Scientist: The target is a DUF2294 domain-containing protein from Bacillales: MKQVKINLPNLTDFEASQCTDTTRAASSGGMSIVNSVNGKRLTLNAIILDSLSHPDSIQIAYTEGVIAIAKNLGDKHTDYKLSKSGKMSVIYNTALVKEIVERYELDYSERTSLTFPVLETDENDGEVIVFIQMKSRVPEVENE

The starting binder is an antibody Fv: VH: QVQLQESGAELVRPGASVKLSCKASGYDITEYWMNWVKQRPGQGLEWIGNIDAKLDIINYNQKFKDKATLTVDKSSNTAYIQLSSPTSEDSAVYYCTRSGLMGFYWGQGTTLTVSA VL: DIQLTQSPALMSASPGEKVTMTCSASSSILFMYWYQQKPRSSPKPWIYLTPLLYSGVPARFSGSGSGTSYSLTISSMEAEDAATYYCQQQDKLPVTFGGGTKLELK

Computed backbone of the complex, before any changes:
Amino acid sequence: MKQVKINLPNLTDFEASQCTDTTRAASSGGMSIVNSVNGKRLTLNAIILDSLSHPDSIQIAYTEGVIAIAKNLGDKHTDYKLSKSGKMSVIYNTALVKEIVERYELDYSERTSLTFPVLETDENDGEVIVFIQMKSRVPEVENE
Amino acid sequence: QVQLQESGAELVRPGASVKLSCKASGYDITEYWMNWVKQRPGQGLEWIGNIDAKLDIINYNQKFKDKATLTVDKSSNTAYIQLSSPTSEDSAVYYCTRSGLMGFYWGQGTTLTVSA
Amino acid sequence: DIQLTQSPALMSASPGEKVTMTCSASSSILFMYWYQQKPRSSPKPWIYLTPLLYSGVPARFSGSGSGTSYSLTISSMEAEDAATYYCQQQDKLPVTFGGGTKLELK
């Protein structure tokens, strides 16, 4: 798997777009969060699953604007069991979806599903961690 | 395992250009930014600059742009810093570091002593 | 340049005490990084992306903050925690470090 090298020079460049092109950011697609009256779930695409070597479960940690996903983030993290759905995997968990929606103030007024890209993958003592971009890091730019 | 092995301690006279090395193992040096950081005895940390060896991009801290030259030899997976016209103010430990979203991974440091 | 100001520059704590040190940024940043350095050693990664602990870092450590105000907390001081702690930002070039907080065992 190719790692996307990120130049971390300043906040404006890092937050240029939530949807960066494939030459400067992780591949398209990633994690989807479905928040509908008929069901609430978190979906991981094949790229995320391949990076994690197709685990049975994952752990999730939050930062400002970024979610970390790994097989193991530590003893204090919840193990979320994955159910297979084609080439994707799904977590059916209403509390988890609500937690993410509230933390990142996600707007479902005009849709039931939002998709967030992989920002980067990395290793920590042999454990692969996948980082998901939850917020654009580009400040709103007025027309100039 | 990821390792950054820096060259051994150096003792140089003022004005004698010096080149320090940092050999990366356990990963391809072109996959991450390589940084250099200066630490004078009993003092804090100063970022000198970094290099992206895949895209040939180099960023310098303006304080060091006339002092330091950063290079990478891709075939040996080794980064270098060259210090021009050293003075006693350049006596310090020099670290190479690999950076990413998880922050800096540090080499062991190379002590440079510039004799007055 | 984003200046990082650490406070205090020097502090002491007895075993079992709660320790809090701060890092203030001259303008808003998204992510704070922390390193532990002991004498004659290179800095070690300690905390990344503000609250995330690097592998092997004891759970008594925590990182918090946002915008311009960040902190590192040790819930209960242990002897091995005596070290200098540096904060760092890499949101904007040049990468900058705080001046450090030296934590001594009392």
């Amino acid at each position: 798997m190719k790692q996307v090298k990120i130049n971390l020079p300043n906040l404006t460049d890092f937050e240029a777009s939530q949807c960066t092109d494939t030459t400067r950011a992780a591949s398209s697609g990633g994690m989807s969060i479905v928040n509908s009256v008929n069901g609430k779930r978190l979906t991981l695409n094949a790229i995320i699953l391949d990076s994690l070597s197709h685990p049975d479960s994952i752990q999730i940690a939050y930062t400002e604007g970024v979610i970390a996903i790994a097989k193991n983030l530590g003893d204090k993290h919840t193990d979320y069991k994955l159910s297979k759905s084609g080439k994707m995997s799904v977590i059916y968990n209403t509390a988890l979806v609500k937690e993410i929606v509230e933390r990142y103030e996600l707007d479902y007024s005009e849709r039931t599903s939002l998709t967030f890209p992989v920002l980067e993958t990395d290793e920590n003592d042999g454990e692969v961690i996948v980082f998901i971009q939850m917020k654009s890091r580009v400040p709103e730019v007025e027309n100039e | 395992q990821v390792q950054l092995q820096e060259s051994g301690a150096e003792l140089v006279r003022p004005g004698a250009s010096v080149k320090l090395s940092c050999k990366a193992s356990g990963y391809d040096i072109t996959e991450y930014w390589m940084n250099w950081v200066k630490q004078r005895p009993g003092q804090g940390l100063e970022w000198i600059g970094n290099i992206d060896a895949k895209l040939d991009i180099i960023n310098y801290n303006q304080k060091f742009k006339d002092k330091a030259t950063l290079t990478v030899d891709k075939s040996s997976n080794t980064a270098y810093i060259q210090l021009s016209s050293p003075t006693s103010e350049d006596s310090a430990v020099y670290y190479c570091t690999r950076s990413g979203l998880m922050g800096f991974y540090w080499g062991q440091g190379t002590t440079l002593t510039v004799s007055a | 340049d984003i200046q990082l100001t650490q406070s205090p520059a020097l502090m002491s704590a007895s075993p079992g005490e709660k320790v809090t040190m701060t890092c203030s940024a001259s303008s808003s940043i998204l992510f704070m990084y922390w390193y532990q350095q002991k004498p004659r050693s290179s800095p070690k990664p300690w905390i990344y992306l503000t609250p995330l602990l690097y592998s092997g870092v004891p759970a008594r450590f925590s990182g918090s903050g946002s915008g311009t105000s960040y902190s590192l907390t040790i819930s209960s001081m242990e002897a091995e925690d005596a070290a200098t702690y540096y904060c760092q930002q890499q949101d904007k070039l040049p990468v900058t470090f705080g001046g450090g907080t030296k934590l001594e065992l009392k």

Where do they meet?

Colleague: On target strands carrying Leu119, Phe131 and the acidic Glu120 and Asp122, and on loops around Asn7, Thr63 and Asp125. Heavy-chain Leu101 and Met102 cover Phe131, while heavy-chain Arg98 pairs with Asp122. Numbering is sequential along each chain, not by antibody convention. All structures and outcomes here are computed, not measured.

Scientist: Does light-chain L30S make the binder bind the target better?

Colleague: No, predicted binding stays about the same. Leu30 rests against target Arg137, whereas serine only grazes target Glu64 in a shifted pose. The leucine contact seems dispensable, but we keep the starting design.

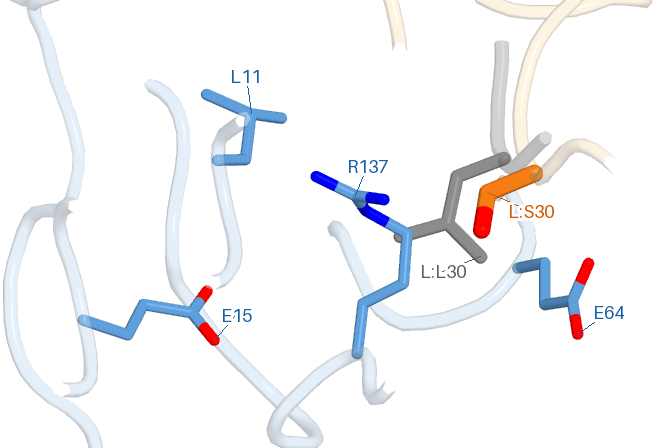
Light-chain L30S near target Glu64 and Arg137, with the old side chain gray, the new one orange and target residues blue. In every panel, a dashed line is a polar contact in that particular model; the text follows the consensus of the predictions, so the two can differ.

Scientist: Do light-chain L30S and F31D together make it a better binder?

Colleague: No, a worse one in the prediction, with no reliable pose. Since L30S alone is tolerated, F31D is the likely cause. It replaces a ring lying against target Glu64 with a negative charge, which that glutamate would probably repel.

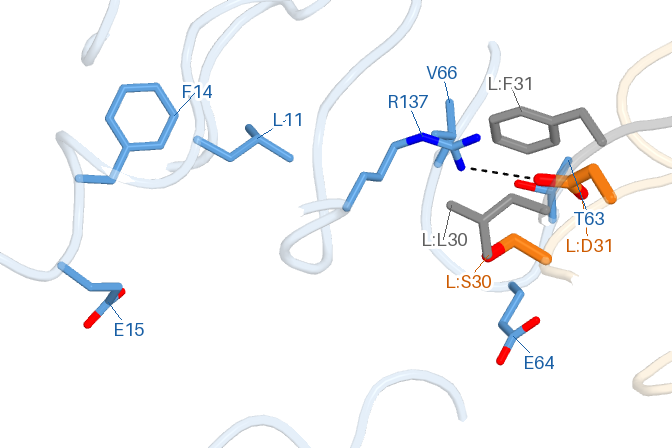
Light-chain F31D and L30S near target Thr63, Glu64 and Arg137.

Scientist: Is the variant with light-chain L30G and D91N an improvement?

Colleague: No, it's predicted to be on par, so the start stays. The pose moves, and both Leu30's packing and Asp91's salt bridge with target Arg137 give way to faint contacts. Holding that arginine appears unnecessary.

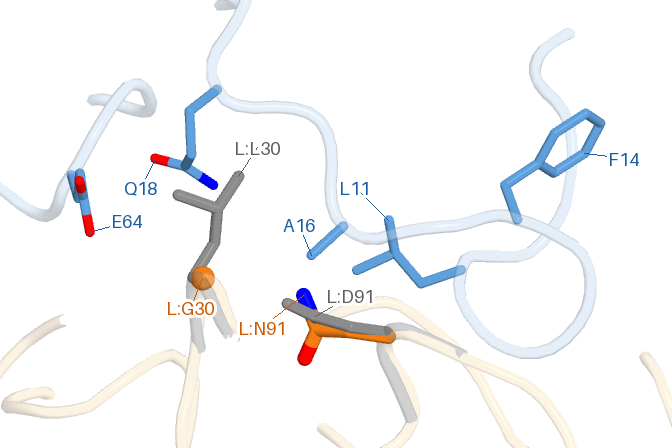
Light-chain D91N and L30G near target Leu11 and Glu64, with the old binder overlaid on the new pose.

Scientist: Is binding impaired by heavy-chain D52S with light-chain L49W and D91L?

Colleague: Yes, predicted binding is impaired, and the placement is uncertain. Asp52 has no consistent contact to lose, while leucine cannot keep Asp91's salt bridge. Leu49 fits against target Thr63 and Phe131, where tryptophan may be too bulky, though no mutation is isolated.

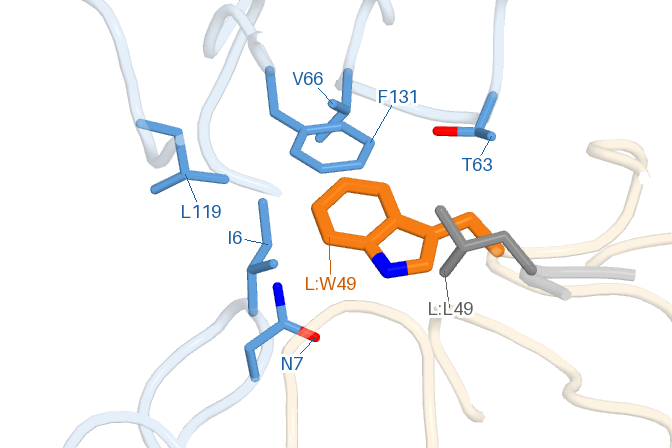
Light-chain L49W near target Thr63 and Phe131.

Scientist: Does heavy-chain E31D with light-chain L52I and K92S strengthen binding?

Colleague: No, it's predicted to bind worse, without a dependable pose. Glu31 and Lys92 contribute little direct contact. Leu52 lies on target Thr63, and isoleucine's branching might fit poorly there, but the contacts don't really explain the loss.

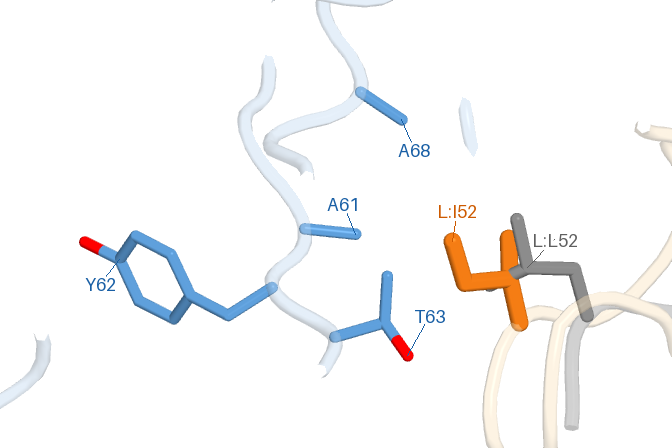
Light-chain L52I near target Ala61, Tyr62 and Thr63.

Scientist: Do heavy-chain G100Y and L101V with light-chain P51L make a better binder?

Colleague: No, a much worse one by prediction, with no trustworthy placement. Leu101 nestles against target Leu119, Glu120 and Phe131, and its backbone hydrogen-bonds to Glu120. Shortening it while putting a large ring at neighboring Gly100 could disrupt that fit. Pro51's contact with target Thr63 is also at stake.

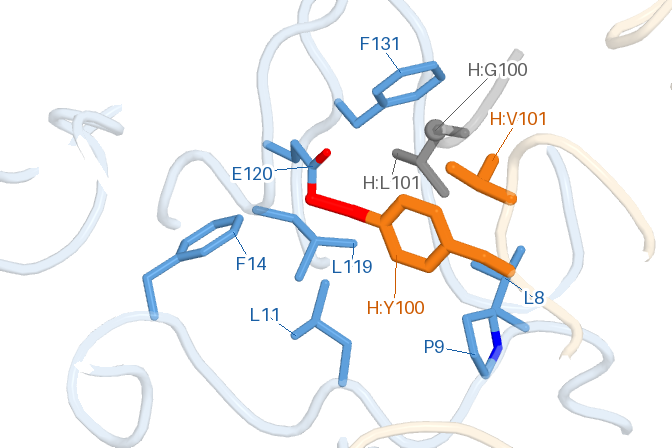
Heavy-chain L101V and G100Y near target Leu119, Glu120 and Phe131.

Scientist: Is heavy-chain W33T with light-chain Q90M an improvement?

Colleague: Yes, a predicted improvement, and it becomes the working design. Trp33 and Gln90 lean on target Asn7 and Leu8, respectively, while their replacements only skim that stretch in a shifted pose. These lighter contacts don't account for the gain.

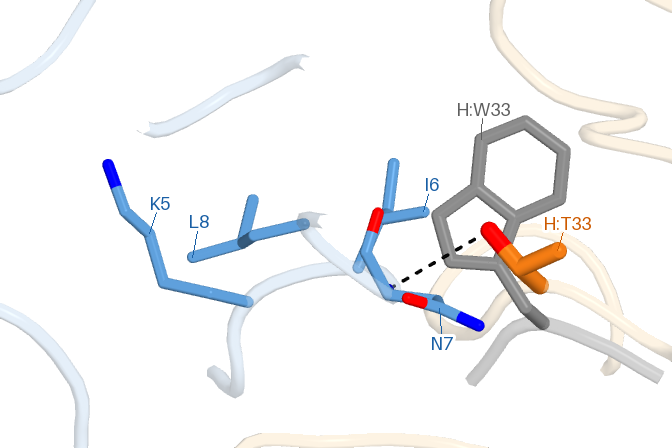
Heavy-chain W33T near target Ile6, Asn7 and Leu8.

Scientist: Is binding impaired by heavy-chain Y32R?

Colleague: Not at all; predicted binding is enhanced, and we carry it forward. Tyrosine touches target Val4 and hydrogen-bonds to Asp122. Arginine forms salt bridges with target Glu120 and Asp122 and a hydrogen bond to the Thr121 backbone, so a long, positive side chain seems well matched to this acidic strand. The pose also adjusts, bringing light-chain Leu93 onto target Ile6.

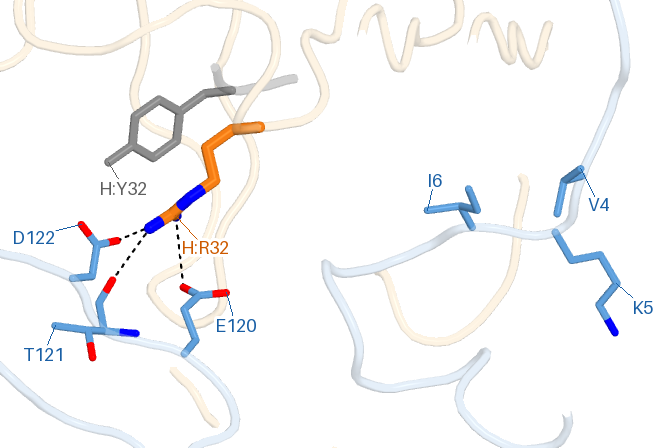
Heavy-chain Y32R near target Glu120, Thr121 and Asp122.

Scientist: Does light-chain D91P make it bind better?

Colleague: No, modelled binding drops. In the working design, Asp91 has a backbone hydrogen bond with target Asn7. Proline, which stiffens the loop and lacks an amide hydrogen, loses that bond and sits against target Leu8. The accompanying shift pulls light-chain Pro51 off target Thr63 and Leu93 off target Ile6, probably adding to the cost.

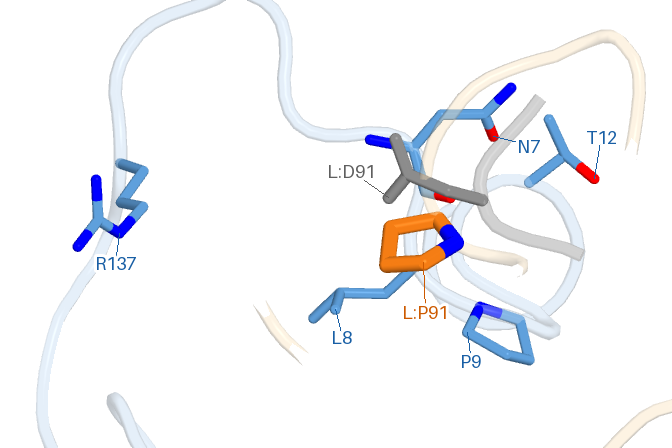
Light-chain D91P near target Asn7, Leu8 and Pro9.

Scientist: Do heavy-chain T33D, N59H and R98W make this a better binder?

Colleague: No, the prediction is worse. Positions 33 and 59 make only glancing contacts before and after, but tryptophan gives up Arg98's salt bridge with target Asp122, the likeliest cause. As the pose moves, light-chain Leu30 reaches target Glu64 and light-chain Ser55 leaves target Asp125.

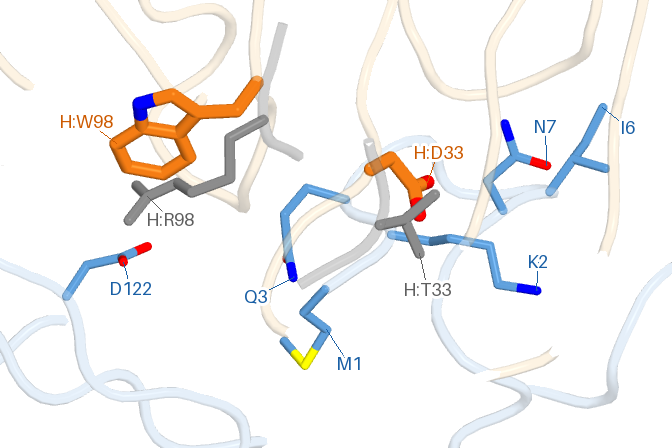
Heavy-chain T33D and R98W near target Asn7 and Asp122.

Scientist: Is heavy-chain N59Y and R98Y with light-chain L93Y an improvement over the working design?

Colleague: No, it's a large predicted step backward. Tyr98 has no lasting contact, so the bridge to target Asp122 disappears again. Position 93 also loses its grip on target Ile6, and the tyrosines at 59 and 93 merely brush the target in a displaced pose. The losses may compound.

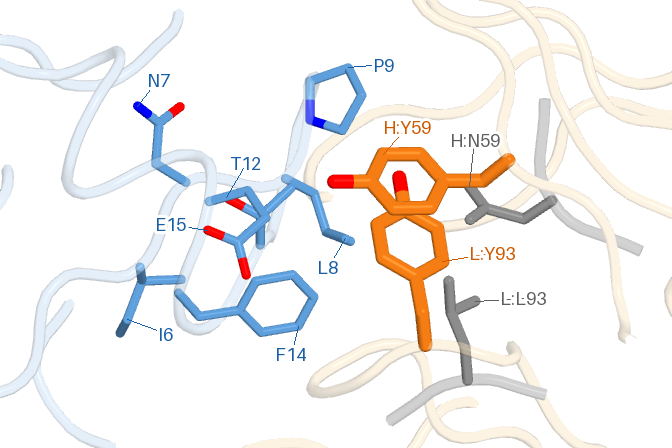
Light-chain L93Y and heavy-chain N59Y near target Ile6, Thr12 and Glu15.

Scientist: Is binding impaired by heavy-chain T33L, D56E and I57V?

Colleague: No, predicted binding is preserved, and the working design stays. Leu33 settles against target Asn7, while positions 56 and 57 hardly engage the target either way. Light-chain contacts with target Asp125 and Ile6 are lost, perhaps cancelling any benefit.

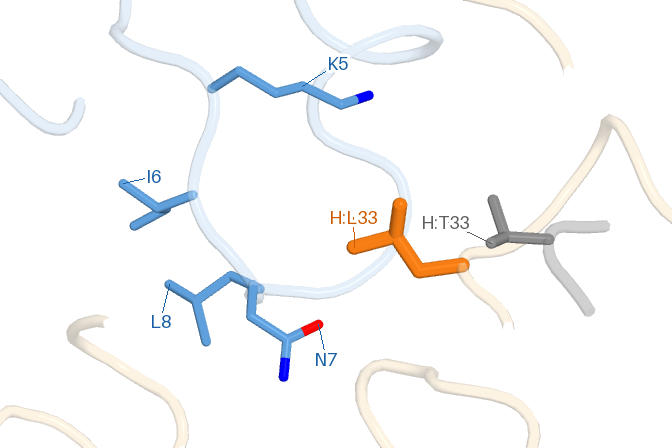
Heavy-chain T33L near target Ile6 and Asn7.

Scientist: Does heavy-chain T33W with light-chain F31Y and P51H improve binding?

Colleague: Yes, predicted binding goes up, giving a new working design. Tyr31 keeps a ring against target Glu64 and adds hydrogen bonds to Thr63 and the Gly65 backbone. His51 trades proline's packing on target Thr63 for a hydrogen bond to the Tyr62 backbone. The restored Trp33 only grazes target Lys5, so the new polar contacts are the more plausible explanation, though none is tested alone.

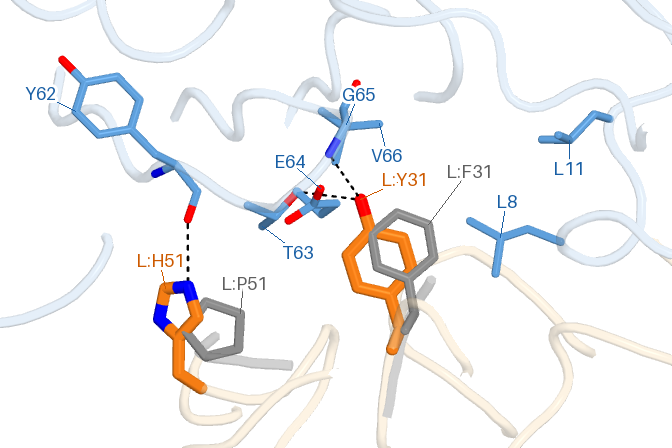
Light-chain F31Y and P51H near target Tyr62, Thr63, Glu64 and Gly65.

Scientist: Do heavy-chain E31M, R98K and M102W make a better binder?

Colleague: No, a far worse one in the model, with no credible pose. Glu31 has no regular partner, but Met102 fits against target Asp122, Asn124, Ile129 and Phe131, where tryptophan may not have room. Lysine keeps Arg98's charge yet may not reproduce its pairing with Asp122. Either could be responsible.

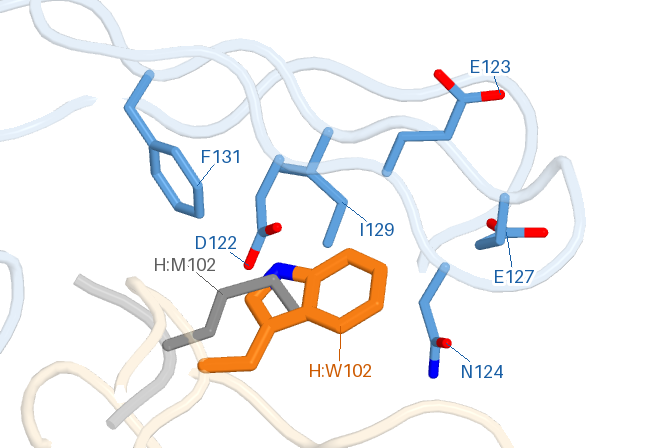
Heavy-chain M102W near target Asp122, Asn124, Ile129 and Phe131.

Scientist: Is the variant with heavy-chain N59E and R98Y plus light-chain L93K an improvement?

Colleague: No, it's predicted to be a long step backward, and its pose is unresolved. Asn59 has little contact to lose, but the arginine that pairs with target Asp122 is gone. Leu93 now rests on target Lys5, so a lysine there could also bring like charges together.

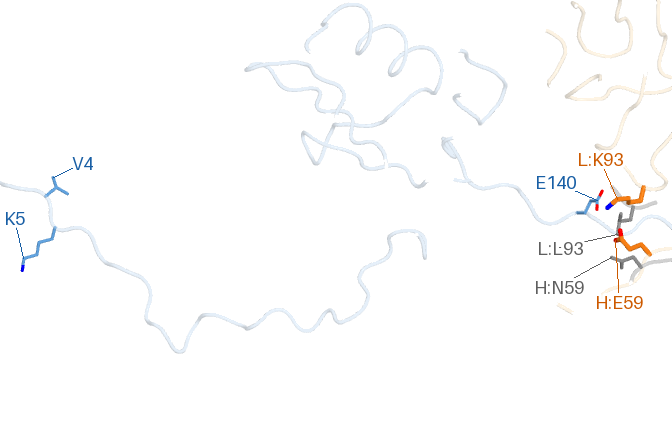
Light-chain L93K and heavy-chain N59E near target Val4 and Lys5.

Scientist: Is binding impaired by heavy-chain L55R and M102L with light-chain S55R?

Colleague: Not at all; it's enhanced in the prediction, and all three are kept. Light-chain Ser55 simply touches target Asn124, whereas arginine adds a salt bridge to Glu127 and backbone-involving hydrogen bonds with Asn124 and Asp125. That charge match plausibly drives the gain, though it isn't isolated. Leu102 retains methionine's contacts except target Ile129, and heavy-chain position 55 stays unengaged. The pose shifts, and heavy-chain Ile57 leaves target Val4.

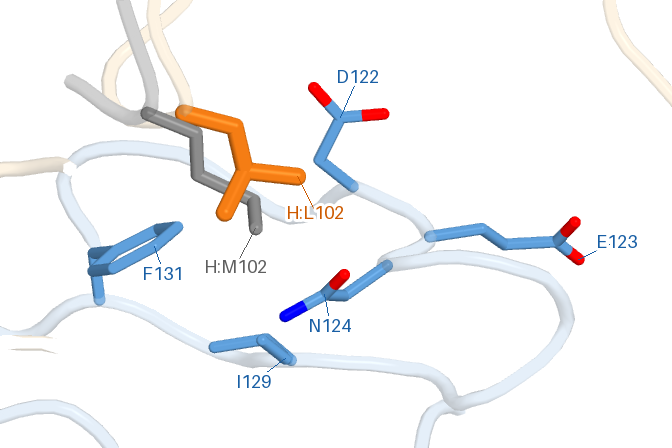
Heavy-chain M102L near target Asp122, Asn124, Ile129 and Phe131.

Scientist: Which design comes out best overall?

Colleague: That one, with a confidently modelled interface and far better predicted binding than the start. It carries heavy-chain Y32R, L55R and M102L and light-chain F31Y, P51H, S55R and Q90M, with heavy-chain Trp33 back in place.

Its sequence is: VH: QVQLQESGAELVRPGASVKLSCKASGYDITERWMNWVKQRPGQGLEWIGNIDAKRDIINYNQKFKDKATLTVDKSSNTAYIQLSSPTSEDSAVYYCTRSGLLGFYWGQGTTLTVSA VL: DIQLTQSPALMSASPGEKVTMTCSASSSILYMYWYQQKPRSSPKPWIYLTHLLYRGVPARFSGSGSGTSYSLTISSMEAEDAATYYCQQMDKLPVTFGGGTKLELK

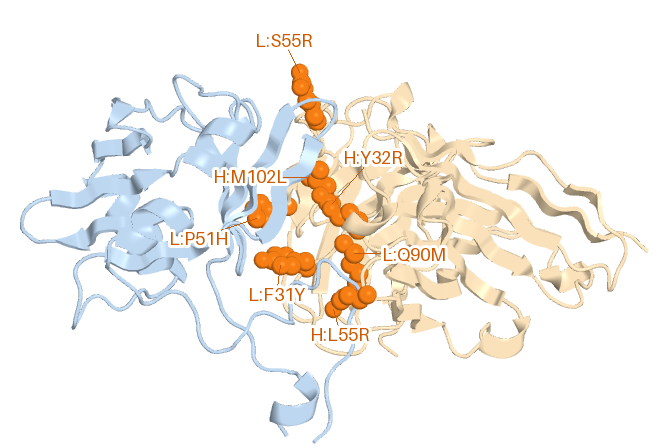
The whole final complex, with the target pale blue, the binder pale orange and side chains that differ from the start as orange spheres.

Scientist: So what does this target want from a binder?

Colleague: The predictions favor arginines facing its acidic stretch: heavy-chain Arg32 and Arg98 at target Glu120 and Asp122, and light-chain Arg55 at target Glu127. Around target Phe131, they favor medium-sized hydrophobic side chains, namely heavy-chain Leu101 and Leu102 and light-chain Leu49, alongside light-chain Tyr48. Along target Tyr62 to Val66, they favor rings that can hydrogen-bond, as light-chain Tyr31 and His51 do. Light-chain position 30 and heavy-chain position 33 are more forgiving.

They disfavor an acid at light-chain 31 and proline at light-chain 91. Every variant that replaces heavy-chain Arg98 or puts tryptophan beside target Phe131 also fares worse, so both look best avoided, though those mutations always come with others.